A nanobody series against a DUF771 protein

The target is a DUF771 domain-containing protein from Bacillaceae. Its binding site consists mostly of loops, which mix hydrophobic and charged side chains.

Target sequence: MSKVWWSMQDLKERTGYSEDWLKENILLHPRYRQMLDLENGGFVYYPERKGERWCFIASQMEEFLQKHFRDIFTKKGDTHANQKPLVR

Starting nanobody (VHH): QVQLQESGGGLVQPGGSLRLSCAASGFTFSDFIMYWVRQAPEKGLEWVSTISKDGSRTVYKDSVKGRFTVSRDNAKNTLYLQMNSLKPEDAAQYYCATIDPSSDDYKEYRGQGTQVTVSS

The site includes target Val4 to Ser7, Leu38 to Gly42, Tyr45, Arg49 to Cys55, Ile57 and the helical Gln60. Numbering is sequential along each chain and follows no antibody scheme. All structures and binding outcomes here come from computation, and none has been measured. Each mutant is compared with the parent sequence, the best design up to that point.

1. Q: What happens when I33Y in CDR1 is combined with V59Y in CDR2? A: Predicted affinity decreases. In the parent sequence, Ile33 rests on target Trp5 and Val59 on target Gly41. Tyrosine may be too bulky at either position, but the mutant cannot be placed reliably, and neither mutation can be blamed alone.

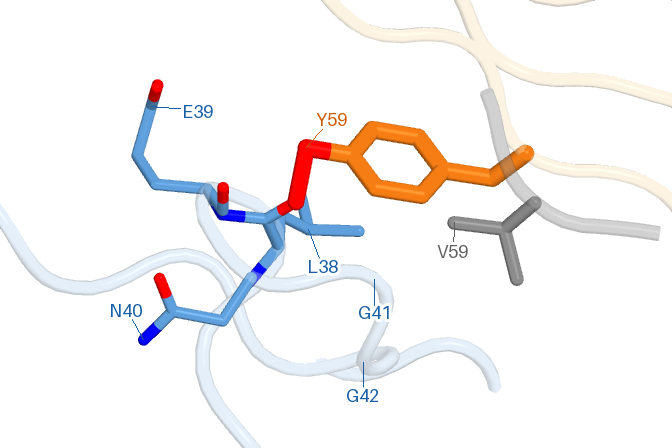
V59Y near target Leu38 to Gly42, with the old side chain in gray, the new one in orange and target residues in blue. These views use one predicted model apiece and draw its polar contacts as dashes; a bond that most other predictions lack is treated as absent in the text.

2. Q: How do T50F in CDR2 and S103Q in CDR3 fare together? A: The mutant ranks lower. Binder Thr50 lies against target Leu38, and the backbone of binder Ser103 hydrogen-bonds to target Arg53. Phenylalanine could crowd the former contact, although there is no dependable structure to confirm it.

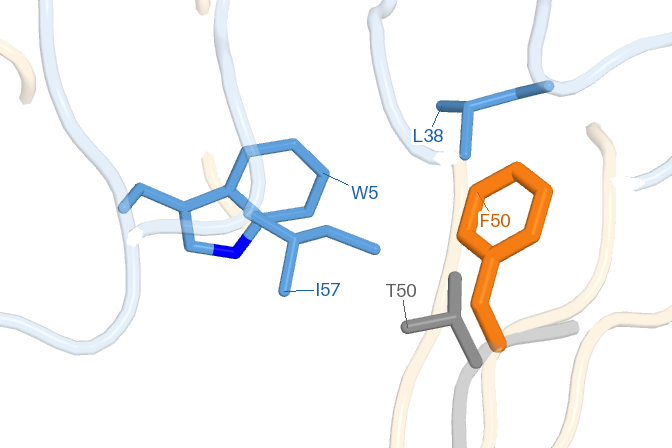
T50F with target Trp5, Leu38 and Ile57.

3. Q: What does Y106W do in CDR3? A: It is predicted to weaken binding. The tyrosine touches target Ser7, Arg53, Trp54 and Cys55, and hydrogen-bonds to the Trp54 backbone. The mutant's placement is uncertain, so a poor fit for the larger ring remains an inference.

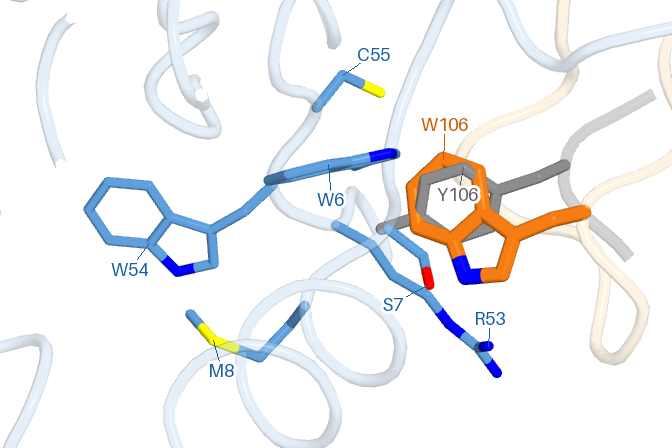
Y106W beside target Ser7 and Arg53 to Cys55.

4. Q: What about S102K with Y106I, both in CDR3? A: Predicted affinity increases greatly, and this becomes the parent sequence. Lys102 settles against target Gly51 and Glu52, which serine only grazes. Ile106 keeps target Ser7 and Cys55 but gives up Arg53 and Trp54. Binder Glu108 gains target Trp5, while binder Ser103 loses its hydrogen bond. Longer reach at 102 and less bulk at 106 may seat the loop better, but the credit belongs to the pair.

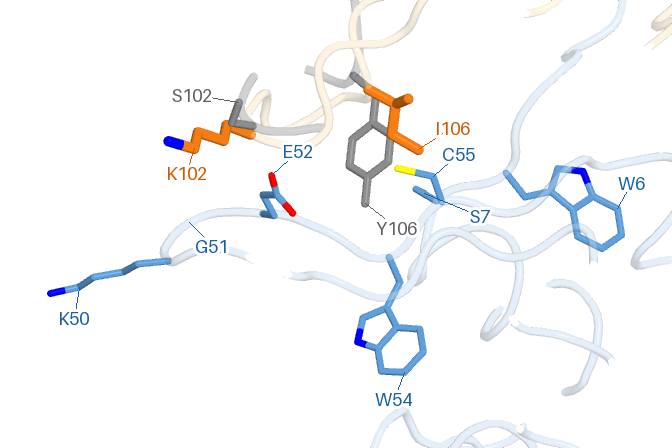
Y106I and S102K with target Ser7, Gly51, Glu52, Trp54 and Cys55.

5. Q: Where does K102Y leave the design? A: It ranks about the same, and lysine stays. Tyrosine covers the same target residues, Gly51 and Glu52, and binder Ile106 picks up target Trp5. This suggests that positive charge is not essential at 102.

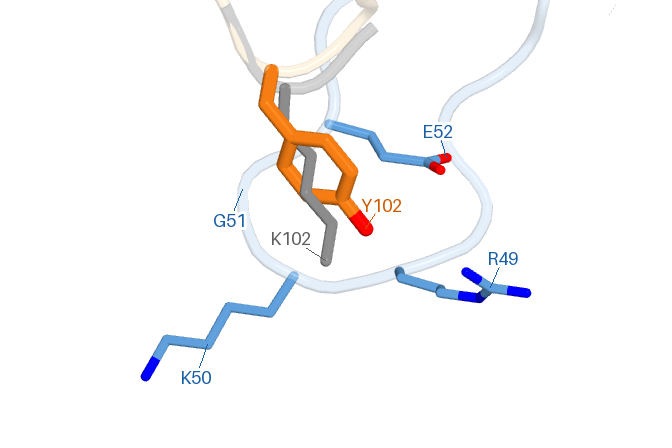
K102Y alongside target Arg49 to Glu52.

6. Q: What follows from I99V in CDR3? A: The modelled interface deteriorates sharply. Isoleucine spans target Trp5 and Cys55, whereas valine, a carbon smaller, reaches only Trp5. In this parent sequence, the lost Cys55 contact may matter.

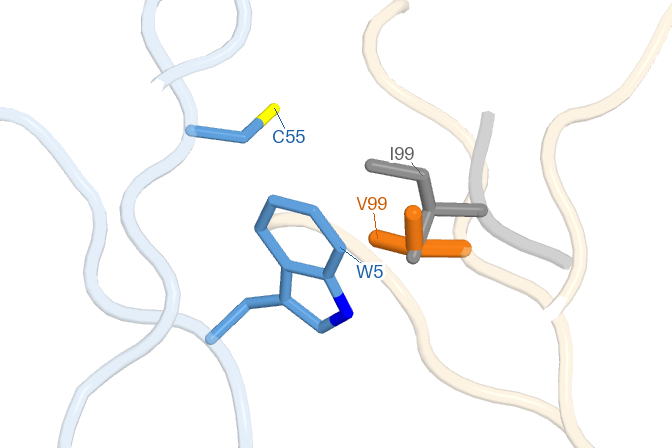
I99V with target Trp5 and Cys55.

7. Q: How does the model judge R57F in CDR2 together with I99E? A: It finds the mutant far less likely to bind. Binder Arg57 lies along target Glu39 and Asn40 and hydrogen-bonds to the Glu39 backbone, which a phenylalanine side chain cannot do. Glutamate would bring charge to the hydrophobic contact with target Trp5 and Cys55. Either could hurt, but no trustworthy arrangement emerges.

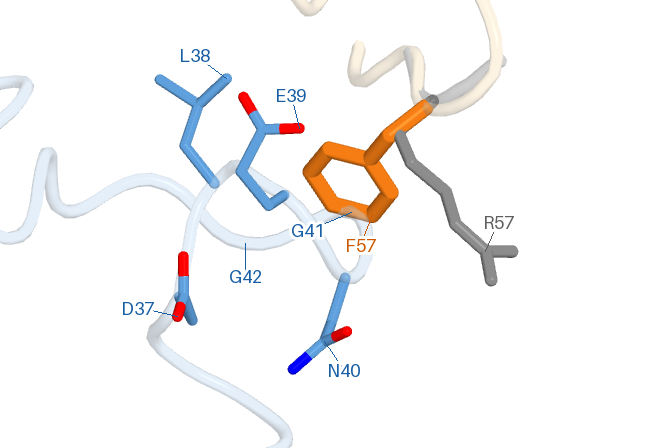
R57F, laid onto the earlier design's pose, near target Asp37 to Gly42.

8. Q: What is the effect of I106R? A: Predicted affinity decreases steeply. Arginine keeps target Ser7 and hydrogen-bonds to the target Trp54 backbone, but leaves Cys55 and approaches the target's positive Arg53. Binder Glu108 also loses target Trp5. Repulsion and lost packing probably outweigh the hydrogen bond.

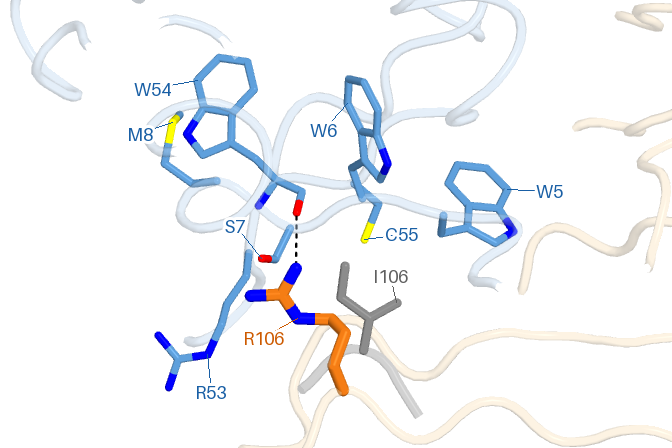
I106R among target Trp5, Ser7 and Arg53 to Cys55.

9. Q: And P101L, also in CDR3? A: It is predicted to strengthen binding and is carried forward. Like proline, leucine touches target Tyr45 and Glu52 and makes a backbone-to-backbone hydrogen bond with target Arg53. Target Trp5 gains binder Thr50, but loses binder Glu108 and its hydrogen bond with binder Tyr35. These exchanges do not clearly explain the gain; a less constrained backbone may help.

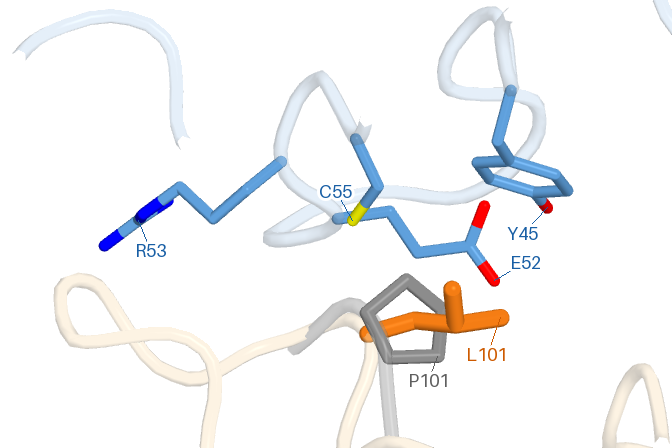
P101L with target Tyr45, Glu52, Arg53 and Cys55.

10. Q: What comes of D104T in CDR3? A: Predicted affinity is essentially unchanged, and aspartate is retained. Its salt bridge to target Arg53 gives way to threonine's glancing contact with target Ser7 and Arg53. The bridge apparently adds little, perhaps because water competes for both charges.

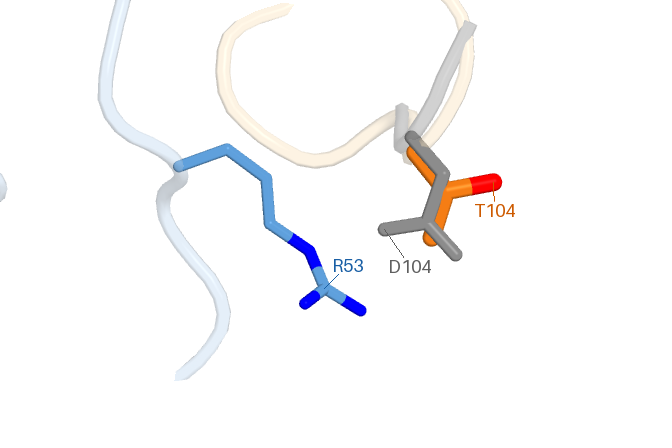
D104T next to target Arg53.

11. Q: How does R57Y compare with the parent sequence? A: It ranks lower. Tyrosine lies against target Leu38 and Glu39 but lacks arginine's hydrogen bond to the Glu39 backbone. A long, flexible donor seems to suit this loop better than a ring.

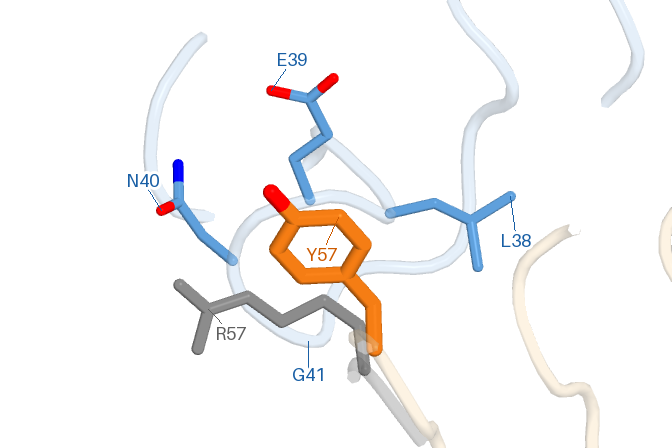
R57Y beside target Leu38 to Gly41.

12. Q: What does I33L do in CDR1? A: The ranking holds about level, so isoleucine remains. Both isomers touch target Trp5 and Tyr45, and in this setting the position of the branch appears unimportant.

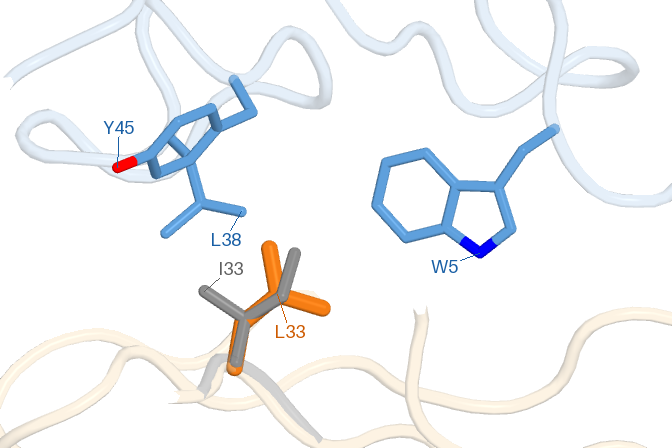
I33L with target Trp5, Leu38 and Tyr45.

13. Q: What happens with T50R in CDR2? A: The mutant is much less likely to bind, by the model. Threonine sits against target Trp5 and Leu38, a hydrophobic spot that probably cannot house a long, charged side chain. The model settles on no convincing complex, so the new contacts are unknown.

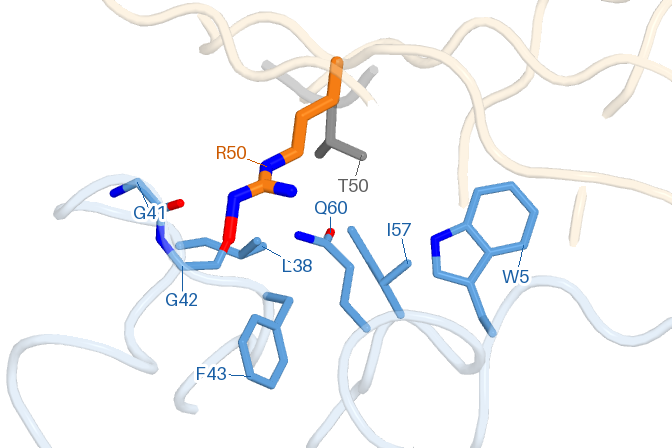
T50R among target Trp5, Leu38, Phe43, Ile57 and Gln60.

14. Q: How does Y35I in CDR1 fare? A: The modelled interface deteriorates. Tyrosine covers target Val4 and Trp5, while isoleucine reaches only Trp5. Binder Trp47 also loses target Val4, and binder Thr50 loses target Trp5. The thinner packing seems to outweigh any relief from separating binder Asp62 and the like-charged target Glu63.

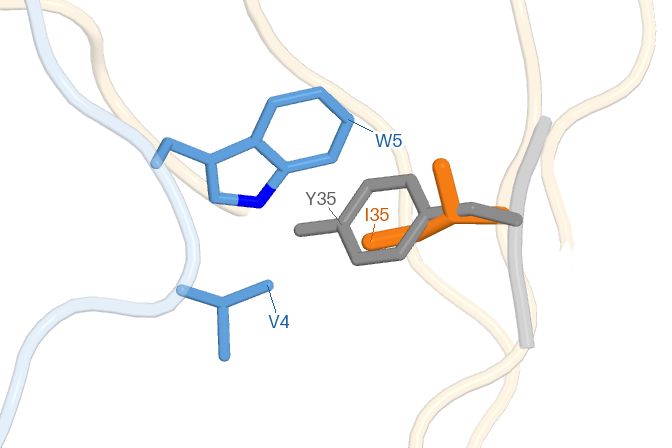
Y35I beside target Val4 and Trp5.

15. Q: What does I99V do now that the parent sequence carries Leu101? A: Predicted affinity increases, and the mutant becomes the parent sequence. Valine again keeps target Trp5 and loses Cys55, but this time other contacts rearrange. Binder Ile33 trades target Trp5 for Leu38, binder Tyr35 trades target Val4 for Ile57, and binder Val37 moves from target Val4 to Trp5. Only P101L separates this from the sixth mutant, so Leu101 may let the smaller side chain repack favorably.

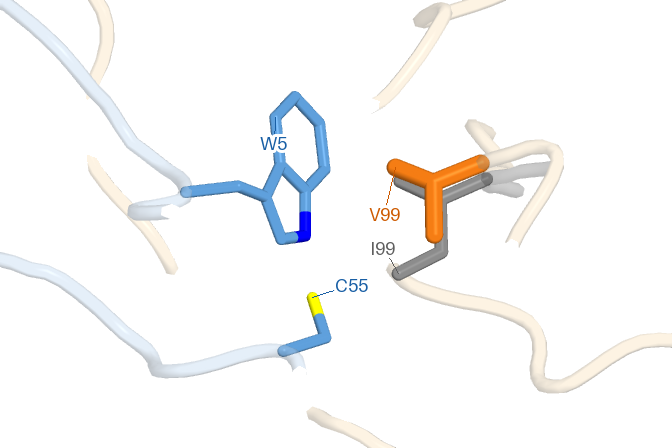
I99V near target Trp5 and Cys55.

16. Q: What is the result of V59K in CDR2? A: It is predicted to weaken binding greatly. Valine lies across target Gly41 and Gly42, whereas lysine retains only Gly42. Binder Asp31 loses its salt bridge to target Arg49, and binder Lys53 and Arg57 lose packing against target Tyr45 and Leu38, respectively. Glycines allow a close approach, which a long, charged residue may disturb.

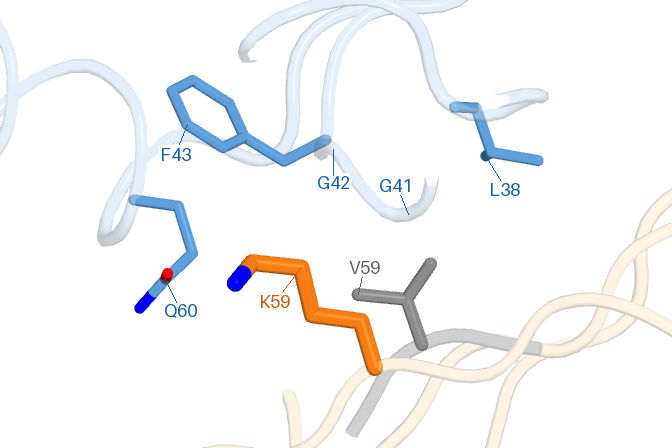
V59K with target Leu38, Gly41, Gly42 and Gln60.

17. Q: Where does K53Y in CDR2 rank? A: It ranks far lower. Tyrosine preserves the packing and hydrogen bond with target Tyr45 and removes a like-charge pairing with target Arg49, but the salt bridge to target Glu52 becomes a hydrogen bond. Binder contacts also shift around target Val4, Trp5 and Ile57. The charge pairing with Glu52 is plausibly the main loss.

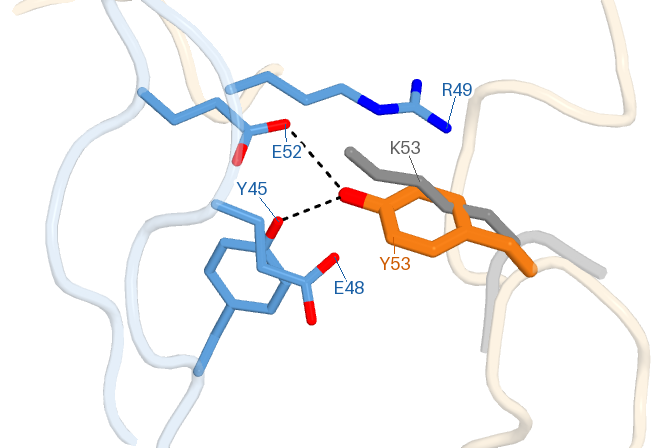
K53Y among target Tyr45, Glu48, Arg49 and Glu52.

18. Q: What does I33L do with Val99 in place? A: Predicted affinity decreases. Leucine keeps target Tyr45 but swaps Leu38 for Trp5. Binder Tyr35 and Val37 return to target Val4, leaving Ile57 and Trp5, respectively, and binder Thr50 loses target Leu38. A previously neutral mutation thus appears to undo the repacking that accompanies Val99.

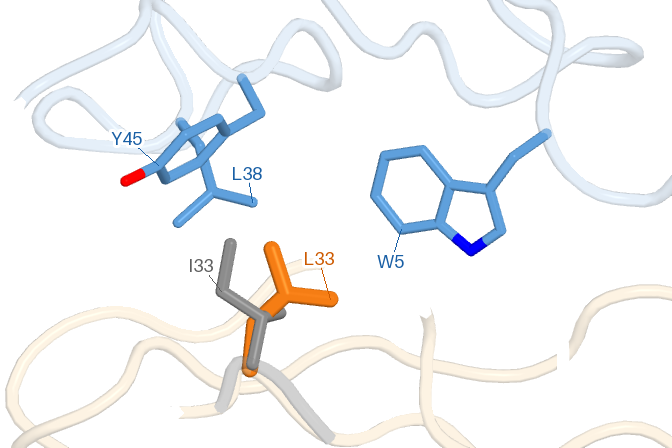
I33L near target Trp5, Leu38 and Tyr45.

19. Q: How do S52L and R57Y behave together in CDR2? A: The modelled interface deteriorates severely. Leu52 meets target Leu38 and Glu39, where serine only brushes Leu38, but Tyr57 loses Leu38 and the Glu39 backbone hydrogen bond. Binder Lys53 and Val59 lose packing against target Tyr45 and Gly42, respectively. R57Y is unfavorable alone in an earlier parent sequence; leucine may add crowding, though its share is untested.

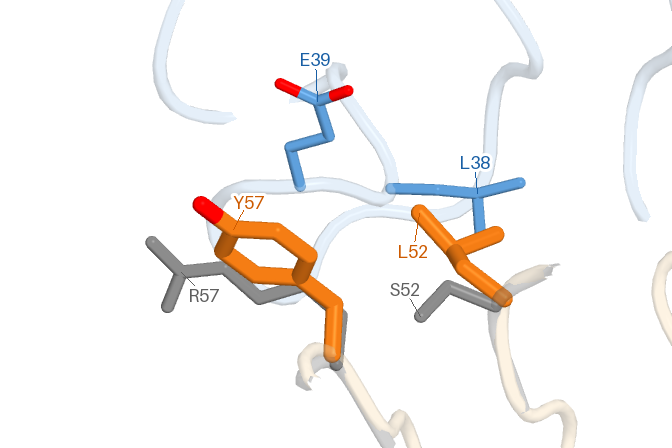
R57Y and S52L beside target Leu38 and Glu39.

The best design overall is the fifteenth mutant, which carries I99V, P101L, S102K and Y106I. It ranks far higher than the start, and its interface is predicted with confidence.

Final sequence: QVQLQESGGGLVQPGGSLRLSCAASGFTFSDFIMYWVRQAPEKGLEWVSTISKDGSRTVYKDSVKGRFTVSRDNAKNTLYLQMNSLKPEDAAQYYCATVDLKSDDIKEYRGQGTQVTVSS

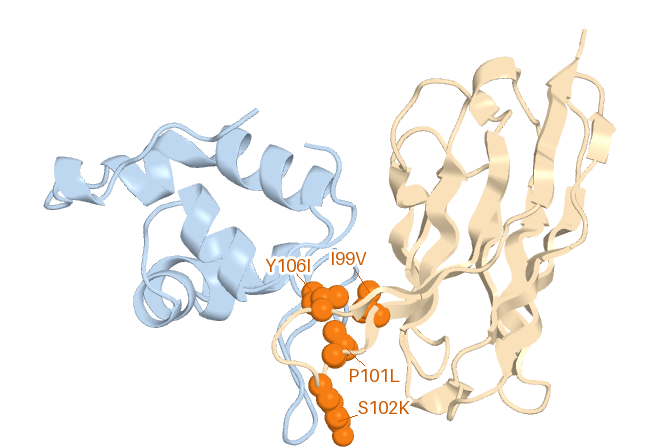
The whole final complex, with the target in pale blue, the binder in pale orange and side chains that differ from the start as orange spheres.

What does this target want from a binder? The predictions favor a hydrophobic center, with binder Tyr35, Val37, Ala97 and Val99 around target Trp5. Framework Leu45 covers target Val4, and framework Trp47 covers target Ile57 and Gln60. Compact binder side chains are preferred nearby: Ile33 and Thr50 at target Leu38, Val59 at the target glycines, and Ile106 at target Ser7 and Cys55. Binder Leu101 supplies packing at target Tyr45 and a backbone hydrogen bond to target Arg53.

Around that center, the predictions favor a positive charge at binder position 53 for target Glu52, and arginine at 57 for the target Glu39 backbone. Charge seems optional at binder positions 102 and 104. They disfavor long, charged residues at 50, 59 and 106, tyrosine at 53 or 57, and trading the ring at 35 for isoleucine. They also favor choosing the central residues together, since valine at 99 ranks higher only once leucine occupies 101.